# Editing a minibinder against 2-amino-3-carboxymuconate-6-semialdehyde decarboxylase

The target is 2-amino-3-carboxymuconate-6-semialdehyde decarboxylase from Lactobacillaceae.

Target sequence: MSEARFFPIFEMAAKLDVPLYIHPGYPTEEETNVLYKSDSYNDAVKSILSTPGFGWHMEAGIQIIRLIFSGIFDKLPNLKLISGHWGEFVPTFLNRLDEMTAPVATGLKKSFSEYYRNNIYITPSGIFEYDQMLFSLNRVGADHILWSEDYPFVKSNHAGQFLEEAPISPESKEKIAHENVEKLLHLD

Starting binder: SRLLERIRLFIIDFDDDDITLTPVTSDDDDDDVTVTVTVDEEEGTLTITITDGDDGDTFEFTFDL

Predicted complex (target, then binder):
């Protein structure tokens, strides 16, 4: 998706000041055969592993990484993307990518994590685990977490209670619960 | 103009060489808004068309590739 022919889609979103939610995609048949198929387990395991159990999230996270390295946020500094499932593993690698891909080597204006923290928002997408919330908070900050149970932004009593009882500051709870999404989607 | 002001975000899906954009608007489920992406290889252009199915309002964005 980082191909130059798709740049107009990102340009339109930036001009409208409207974010793009990056939906998880299927791995290719070739990827599935190399990474997820095995003689050591049945096809049901392969199917789950390649899709909702792991592979979908790897595909979505890889797309965000490729978009950042494409320089799209240097061209469209106000473009915002939304990444589900607490960022699709990418927050785990922010420091590593910064160490391995300094701007002098990549030709980008900023470090990888600077783009991520500035231009990417993340959501739980139904993963209500405090370890993931606290890690995400430490990696991306409270200003870039949008609360939702599922896409695009459906709330439920279970999701609301999980956040209400979270071991984070009241200020962070208000940002995550509604202030961030209200600002990002122009609802305020 | 009024149609564009109602759009809050786009969901982008990738399936091989295809891209699908799904608009999410301020109104729940009553919206019949569609987005079409068309590539004209001979002209070297990409056109994004946003259509309100309720009243037929249409907006186009055309880009040189």

Every structure and outcome here comes from computation, and none has been measured.

## Round 1: L46M/F63Y

What do L46M/F63Y, in the binder's fourth and fifth strands, do to the starting design?

Prediction: The modelled interface improves. Binder Met46 keeps leucine's contact with target Pro8 and also reaches target Ile9, plausibly because it is longer and more flexible. Binder Tyr63 lies against target Pro8, Glu11 and Met12, as phenylalanine does. Their contributions cannot be separated, and both enter the template, the best design so far, from which each round starts.

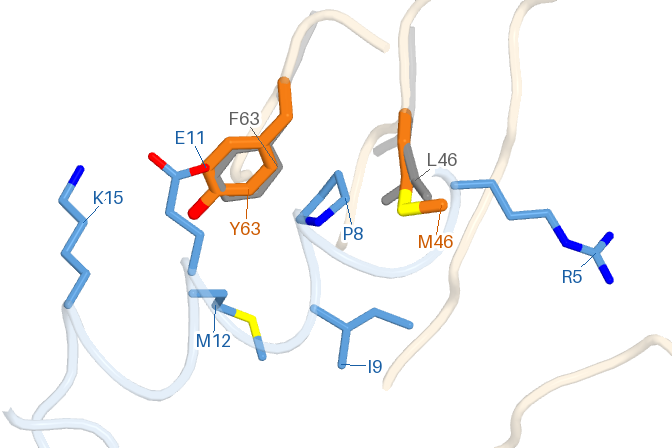
L46M/F63Y beside target Pro8, Ile9, Glu11 and Met12, with old side chains gray, new ones orange and target residues blue. These views use one predicted model apiece and draw its polar contacts as dashes; only those that persist from model to model count as bonds in the text.

## Round 2: I12V/F61I

How does the binder fare with I12V/F61I, which shrink side chains in its first and fifth strands?

Prediction: Predicted affinity is about the same, so the template stays. Binder Val12 keeps the backbone hydrogen bonds to target Tyr21 and His23 and touches target Leu20 and Ile22. Binder Ile61 gives up target Met12, Lys15 and Leu16. New contacts from binder Val37 to target Ile9 and binder Met46 to target Phe6 may compensate.

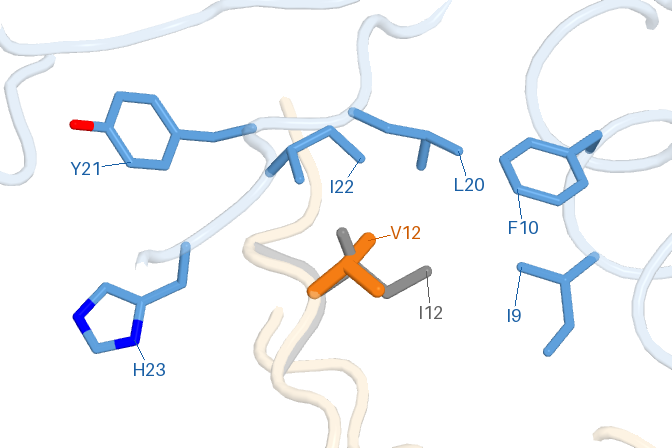
I12V beside target Leu20, Tyr21, Ile22 and His23.

## Round 3: I12F/Y63I

What if I12F/Y63I adds a ring to the first strand and removes one from the fifth?

Prediction: This is a poorer predicted binder. Binder Phe12 reaches target Phe6, Ile9 and Phe10 as well as Ile22, while binder Ile63 loses target Glu11 and Met12. The new ring may crowd its site, or the loss at position 63 may outweigh the added contacts.

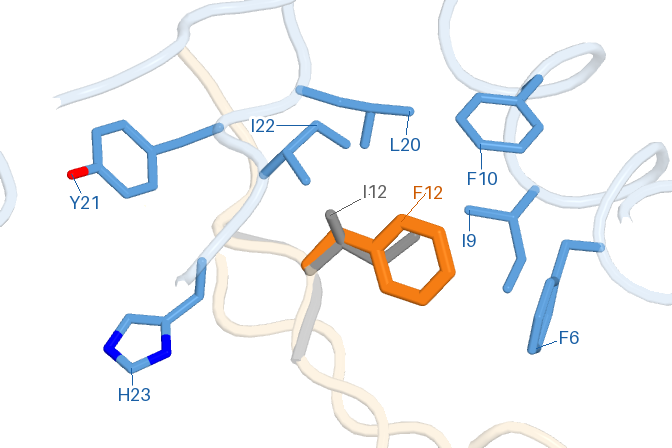
I12F among target Phe6, Ile9, Phe10 and Ile22.

## Round 4: L4I/F10W/F14Y

What follows from L4I/F10W/F14Y, a loop swap plus two enlarged first-strand aromatics?

Prediction: The calculation disfavors the set. Binder Ile4 still touches target Leu16, and binder Tyr14 gains target Met1, Phe6 and Gln63. However, binder Trp10 loses target Leu16, and neighboring binder Leu9 loses target Leu185. The bulky indole may shift this stretch of strand.

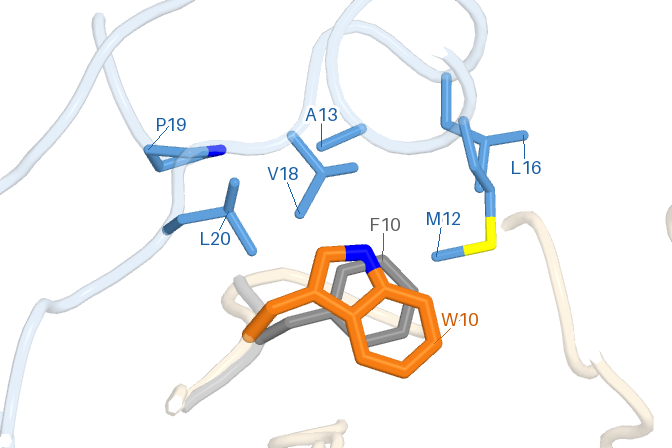
F10W beside target Met12, Leu16, Val18 and Leu20.

## Round 5: F10T/Y63F

How does the interface respond to F10T/Y63F, which puts a small polar residue in the first strand and drops a hydroxyl from the fifth?

Prediction: Predicted affinity is far lower. Binder Thr10 keeps its backbone bonds to target Pro19 and Tyr21, but of the target patch formed by Met12, Leu16, Val18 and Leu20 it touches only Leu20. Binder Phe63 retains only target Pro8, and binder Phe61 loses target Leu16. Poorer coverage of this hydrophobic surface is a likely cause.

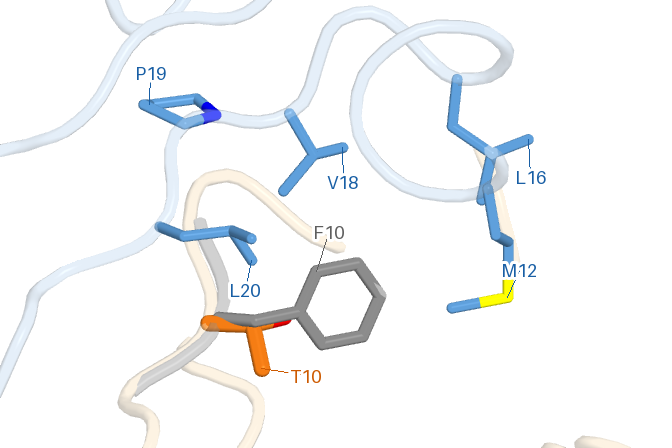
F10T facing target Met12, Leu16, Val18 and Leu20.

## Round 6: F10L/I12M/M46W

What happens when F10L/I12M/M46W reshapes hydrophobic side chains in the first and fourth strands?

Prediction: The modelled interface deteriorates. Binder Leu10 loses target Met12 and Leu16, and binder Met12 trades target Ile22 for Ile9 and Phe10. Binder Trp46 spreads along the target helix and hydrogen-bonds to the backbone of its Arg5, apparently without offsetting the first-strand losses. No one edit can be blamed.

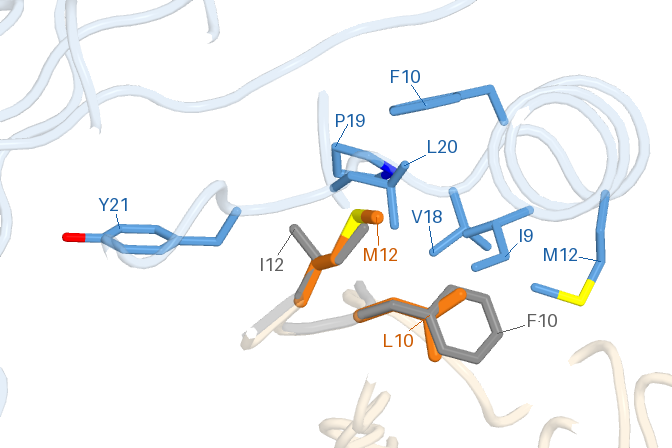
F10L/I12M near target Ile9, Phe10, Met12, Val18 and Leu20.

## Round 7: I7Q/I12S

What comes of I7Q/I12S, which makes a loop position and a first-strand position polar?

Prediction: The pair is predicted to impair binding severely. The binder cannot be placed reliably, so its new contacts are unknown. In the template, binder Ile7 only grazes target Val18, whereas binder Ile12 rests on target Ile22 within the paired strands. Lost hydrophobic packing at position 12 is therefore the likelier explanation.

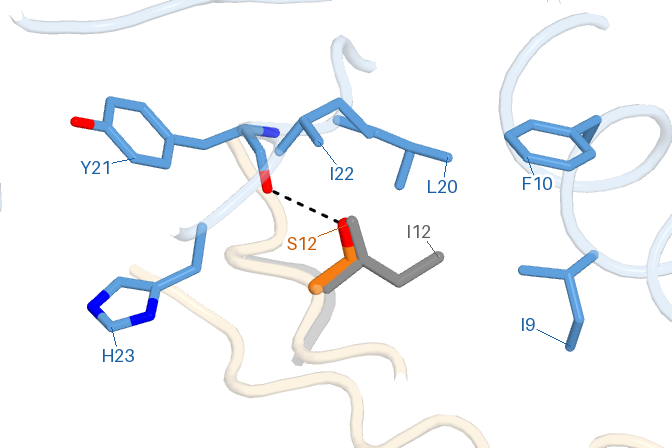
I12S with target Leu20, Tyr21, Ile22 and His23.

## Round 8: L9W/F61W/Y63N

Does L9W/F61W/Y63N, bringing tryptophans to the first and fifth strands, change the picture?

Prediction: The calculation is about indifferent, and the template stands. Binder Trp9 adds target Pro152 to leucine's contacts. Binder Trp61 hydrogen-bonds to the backbone of target Pro8, and binder Asn63 to target Glu11. Meanwhile Asn63 leaves target Met12, and binder positions 10 and 61 leave target Leu16, so gains and losses may cancel.

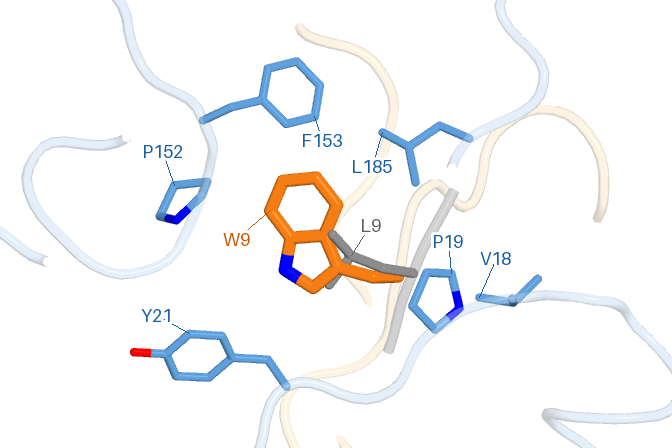
L9W beside target Pro19, Pro152, Phe153 and Leu185.

## Round 9: R8K/D17E

What about R8K/D17E, which preserves the charges of a first-strand residue and a loop residue?

Prediction: Predicted binding is essentially unchanged, and neither edit is kept. Binder Lys8 lies against target Leu185 and Leu187 as arginine does, probably through the hydrocarbon stem both possess. Binder Glu17, like aspartate, only brushes target Arg5 and Phe6.

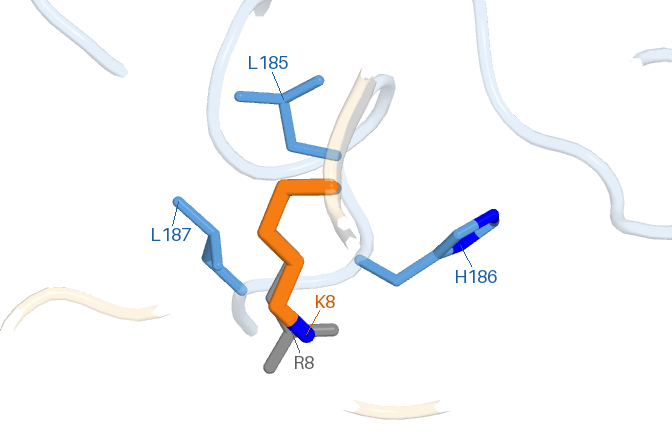
R8K beside target Leu185, His186 and Leu187.

## Round 10: L9I/D17A/Y63F

Where does L9I/D17A/Y63F lead, by moving a branch point and removing a charge and a hydroxyl?

Prediction: The modelled interface holds about level, leaving the template in place. Binder Ile9 exchanges target Pro19 and Phe153 for Ile82 while keeping Leu185. Binder Ala17 gives up only marginal contacts. Binder Phe63 loses target Met12, and binder Phe14 gains target Gln63. These trades appear to balance.

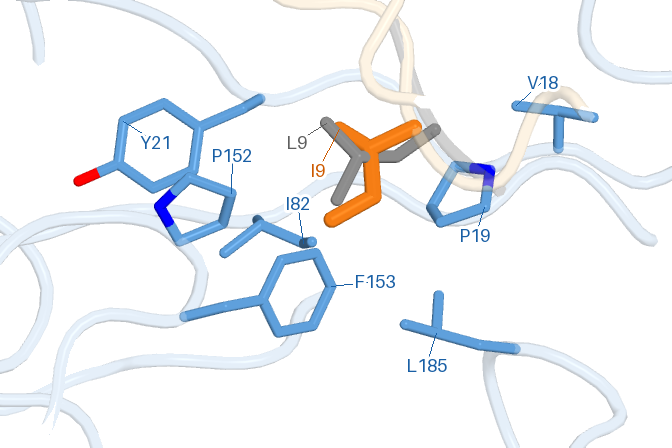
L9I among target Pro19, Ile82, Phe153 and Leu185.

## Round 11: L9M/D16G/I19A/V39I

What is the effect of L9M/D16G/I19A/V39I, spread over the first three strands and a loop?

Prediction: This is a better predicted binder and becomes the template. Binder Met9 keeps target Pro19 and Phe153, gains Ile82 and Pro152, and releases Leu185; its flexible chain may suit this hydrophobic site. Binder Ala19 keeps target Phe6 but loses Ile9, which binder Ile12 now touches, and binder Gly16 skims target Phe6. Binder Ile39 and Asp17 both meet target Arg5, and binder Arg8 hydrogen-bonds to the backbone of target His186. The credit belongs to the set.

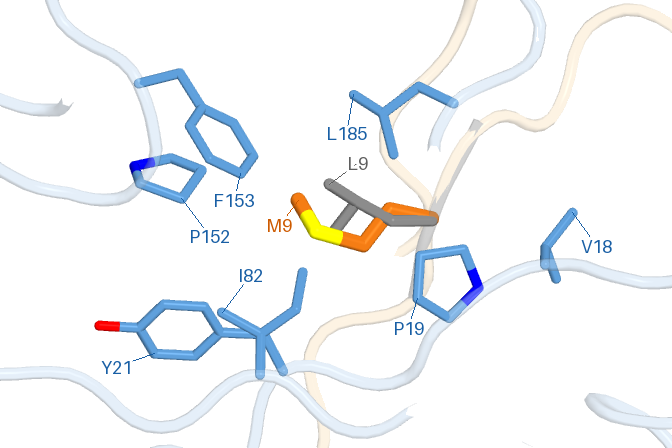
L9M among target Pro19, Ile82, Pro152 and Phe153.

## Round 12: I12N/L21M/M46L

How does I12N/L21M/M46L fare, with an amide in the first strand and hydrophobic swaps in the second and fourth?

Prediction: The calculation strongly disfavors it. No dependable binding arrangement emerges. In the template, binder Ile12 touches target Ile9, Leu20 and Ile22, nonpolar surroundings that offer an amide little. The other edits preserve hydrophobic character, so suspicion falls on Asn12, echoing serine in round 7.

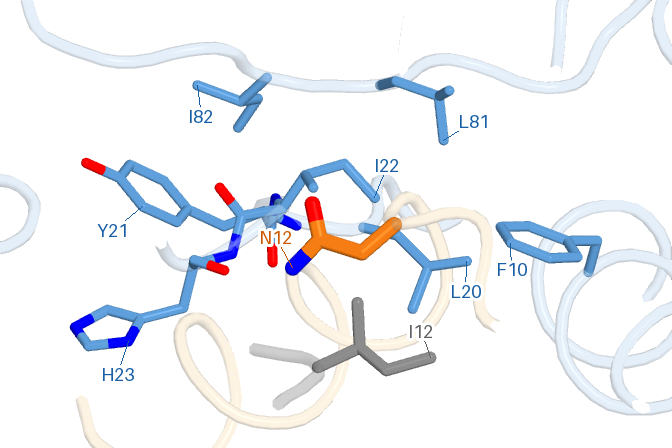
I12N, overlaid on the template's pose, near target Leu20, Tyr21, Ile22 and His23.

## Round 13: I12V/F14R/F61N/Y63F

What results from I12V/F14R/F61N/Y63F, divided between the first and fifth strands?

Prediction: The variant is a much poorer predicted binder. Its placement is too uncertain to read contacts from. In the template, binder Phe14 covers target Met1 and Phe6, and binder Phe61 covers target Met12. Since I12V and Y63F each appear in a neutral round, replacing those two rings with polar groups is a plausible cause.

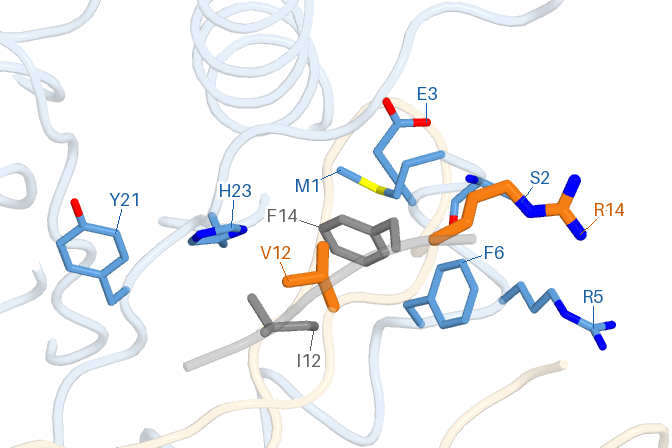
I12V/F14R, overlaid on the template's pose, near target Met1, Arg5, Phe6, Tyr21 and His23.

## Round 14: R8Q/D17E/D18E/E41R

What does R8Q/D17E/D18E/E41R do by neutralizing one charge, lengthening two acids and reversing a loop charge?

Prediction: Predicted affinity is lower. Binder Glu41 forms a salt bridge with target Arg5 that the like-charged Arg41 cannot keep. Binder Gln8 loses target Leu187 and the hydrogen bond to target His186. The longer acids change few contacts, so positions 8 and 41 seem the likelier sources of the decline.

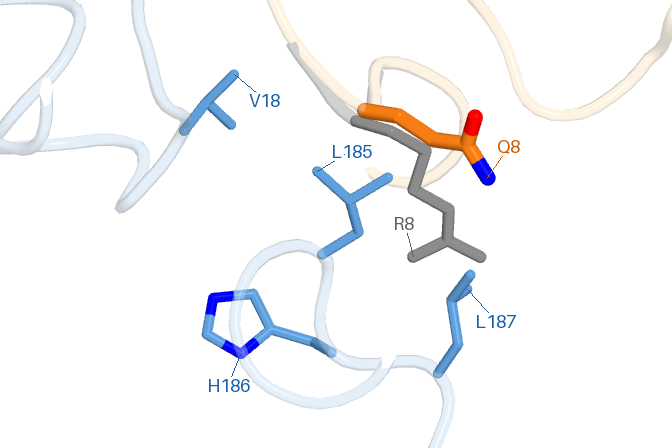
R8Q beside target Leu185, His186 and Leu187.

## Round 15: F10L/E41D/I50F

What if F10L/E41D/I50F removes a first-strand ring, shortens a loop acid and adds a fourth-strand ring?

Prediction: The edits are predicted to improve binding, and all join the template. Binder Leu10 keeps target Val18 and Leu20 but loses Met12 and Leu16, as in round 6. Here, though, binder Phe50 settles against target Met12, which isoleucine scarcely reaches, and binder Phe61 regains target Leu16. These rings may cover what leucine vacates. Binder Asp41 preserves the salt bridge to target Arg5.

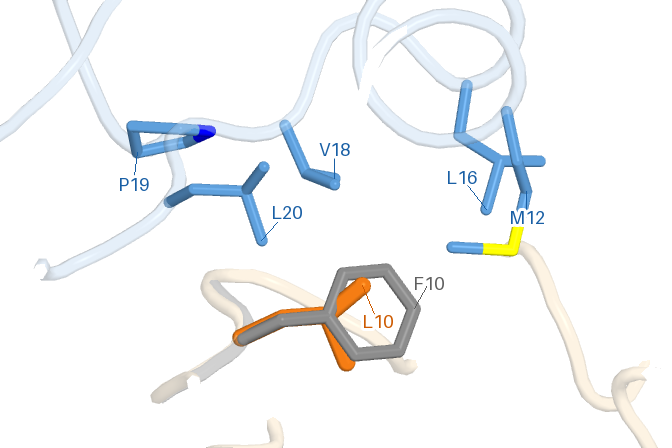
F10L facing target Met12, Leu16, Val18 and Leu20.

## Round 16: L21Y/L65I

How does the binder take L21Y/L65I, in its second strand and at its C-terminus?

Prediction: The modelled interface deteriorates sharply. Binder Tyr21 still touches target Ile9, but binder Ile12 loses target Ile9 and Ile22, and binder Leu10 loses target Val18. Binder Ile65 hardly reaches target Pro8. The larger tyrosine may wedge the first strand's side chains away from the target.

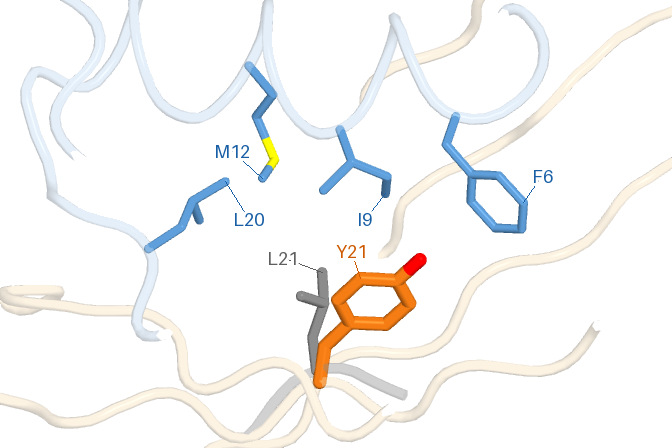
L21Y near target Phe6, Ile9, Met12 and Leu20.

## Round 17: I12V/D17S/D18R/Y63H

What follows when I12V/D17S/D18R/Y63H trims three side chains and reverses a second-strand charge?

Prediction: The combination is disfavored by the calculation. Binder Val12 keeps target Ile22 but loses target Ile9, as does binder Val37. Binder Ser17 loses the backbone hydrogen bond with target Arg5, and binder Arg18 stays peripheral. Binder His63 exchanges target Met12 for a hydrogen bond to target Glu11. A looser hold on the target helix may explain the result.

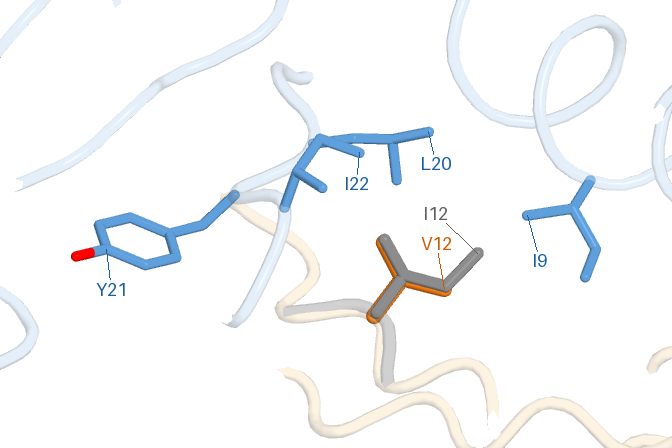
I12V beside target Ile9, Leu20 and Ile22.

## Round 18: D13E/D54E

Does it matter if D13E/D54E lengthens acids in the first strand and a loop?

Prediction: Predicted affinity stays about the same, and the template is retained. Binder Glu13 still touches target His23 but lacks aspartate's hydrogen bond, suggesting that this bond contributes little. Binder position 54 has no lasting target contact with either residue.

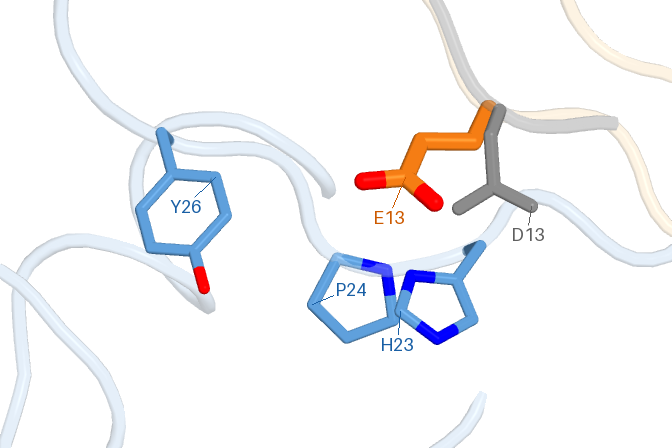
D13E beside target His23, Pro24 and Tyr26.

## The final design

The best design is the round 15 template, a far better predicted binder than the start, with a confidently modelled interface. It carries L9M/F10L/D16G/I19A/V39I/E41D/L46M/I50F/F63Y.

Final binder: SRLLERIRMLIIDFDGDDATLTPVTSDDDDDDVTVTVTIDDEEGTMTITFTDGDDGDTFEFTYDL

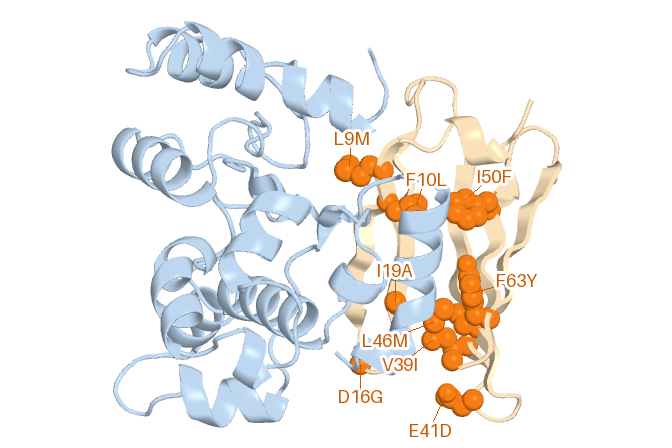
The final complex, with the target pale blue, the binder pale orange and side chains that differ from the start as orange spheres.

## What this target wants

The predictions favor a binder whose first strand pairs with the backbone of target Pro19, Tyr21 and His23 through positions 10 and 12, while its sheet covers the neighboring helix. Every round combines edits, so individual preferences are inferences.

Binder position 12 fares best as isoleucine against target Ile9 and Ile22, with valine tolerated in only one setting. Position 10 suits phenylalanine, or leucine when nearby rings cover target Met12 and Leu16. The favored sheet is hydrophobic: binder Leu21, Met46 and Ile48 meet target Ile9, and aromatics at 50, 61 and 63 meet target Met12. Around the edges, the predictions favor an acid at binder position 41 for target Arg5, arginine or lysine at 8 for target Leu185 and Leu187, and phenylalanine at 14. Position 9 accepts several hydrophobic shapes.

The predictions argue against polar side chains at binder positions 10 and 12, extra bulk at 10, 12 or 21, and a positive charge at 41.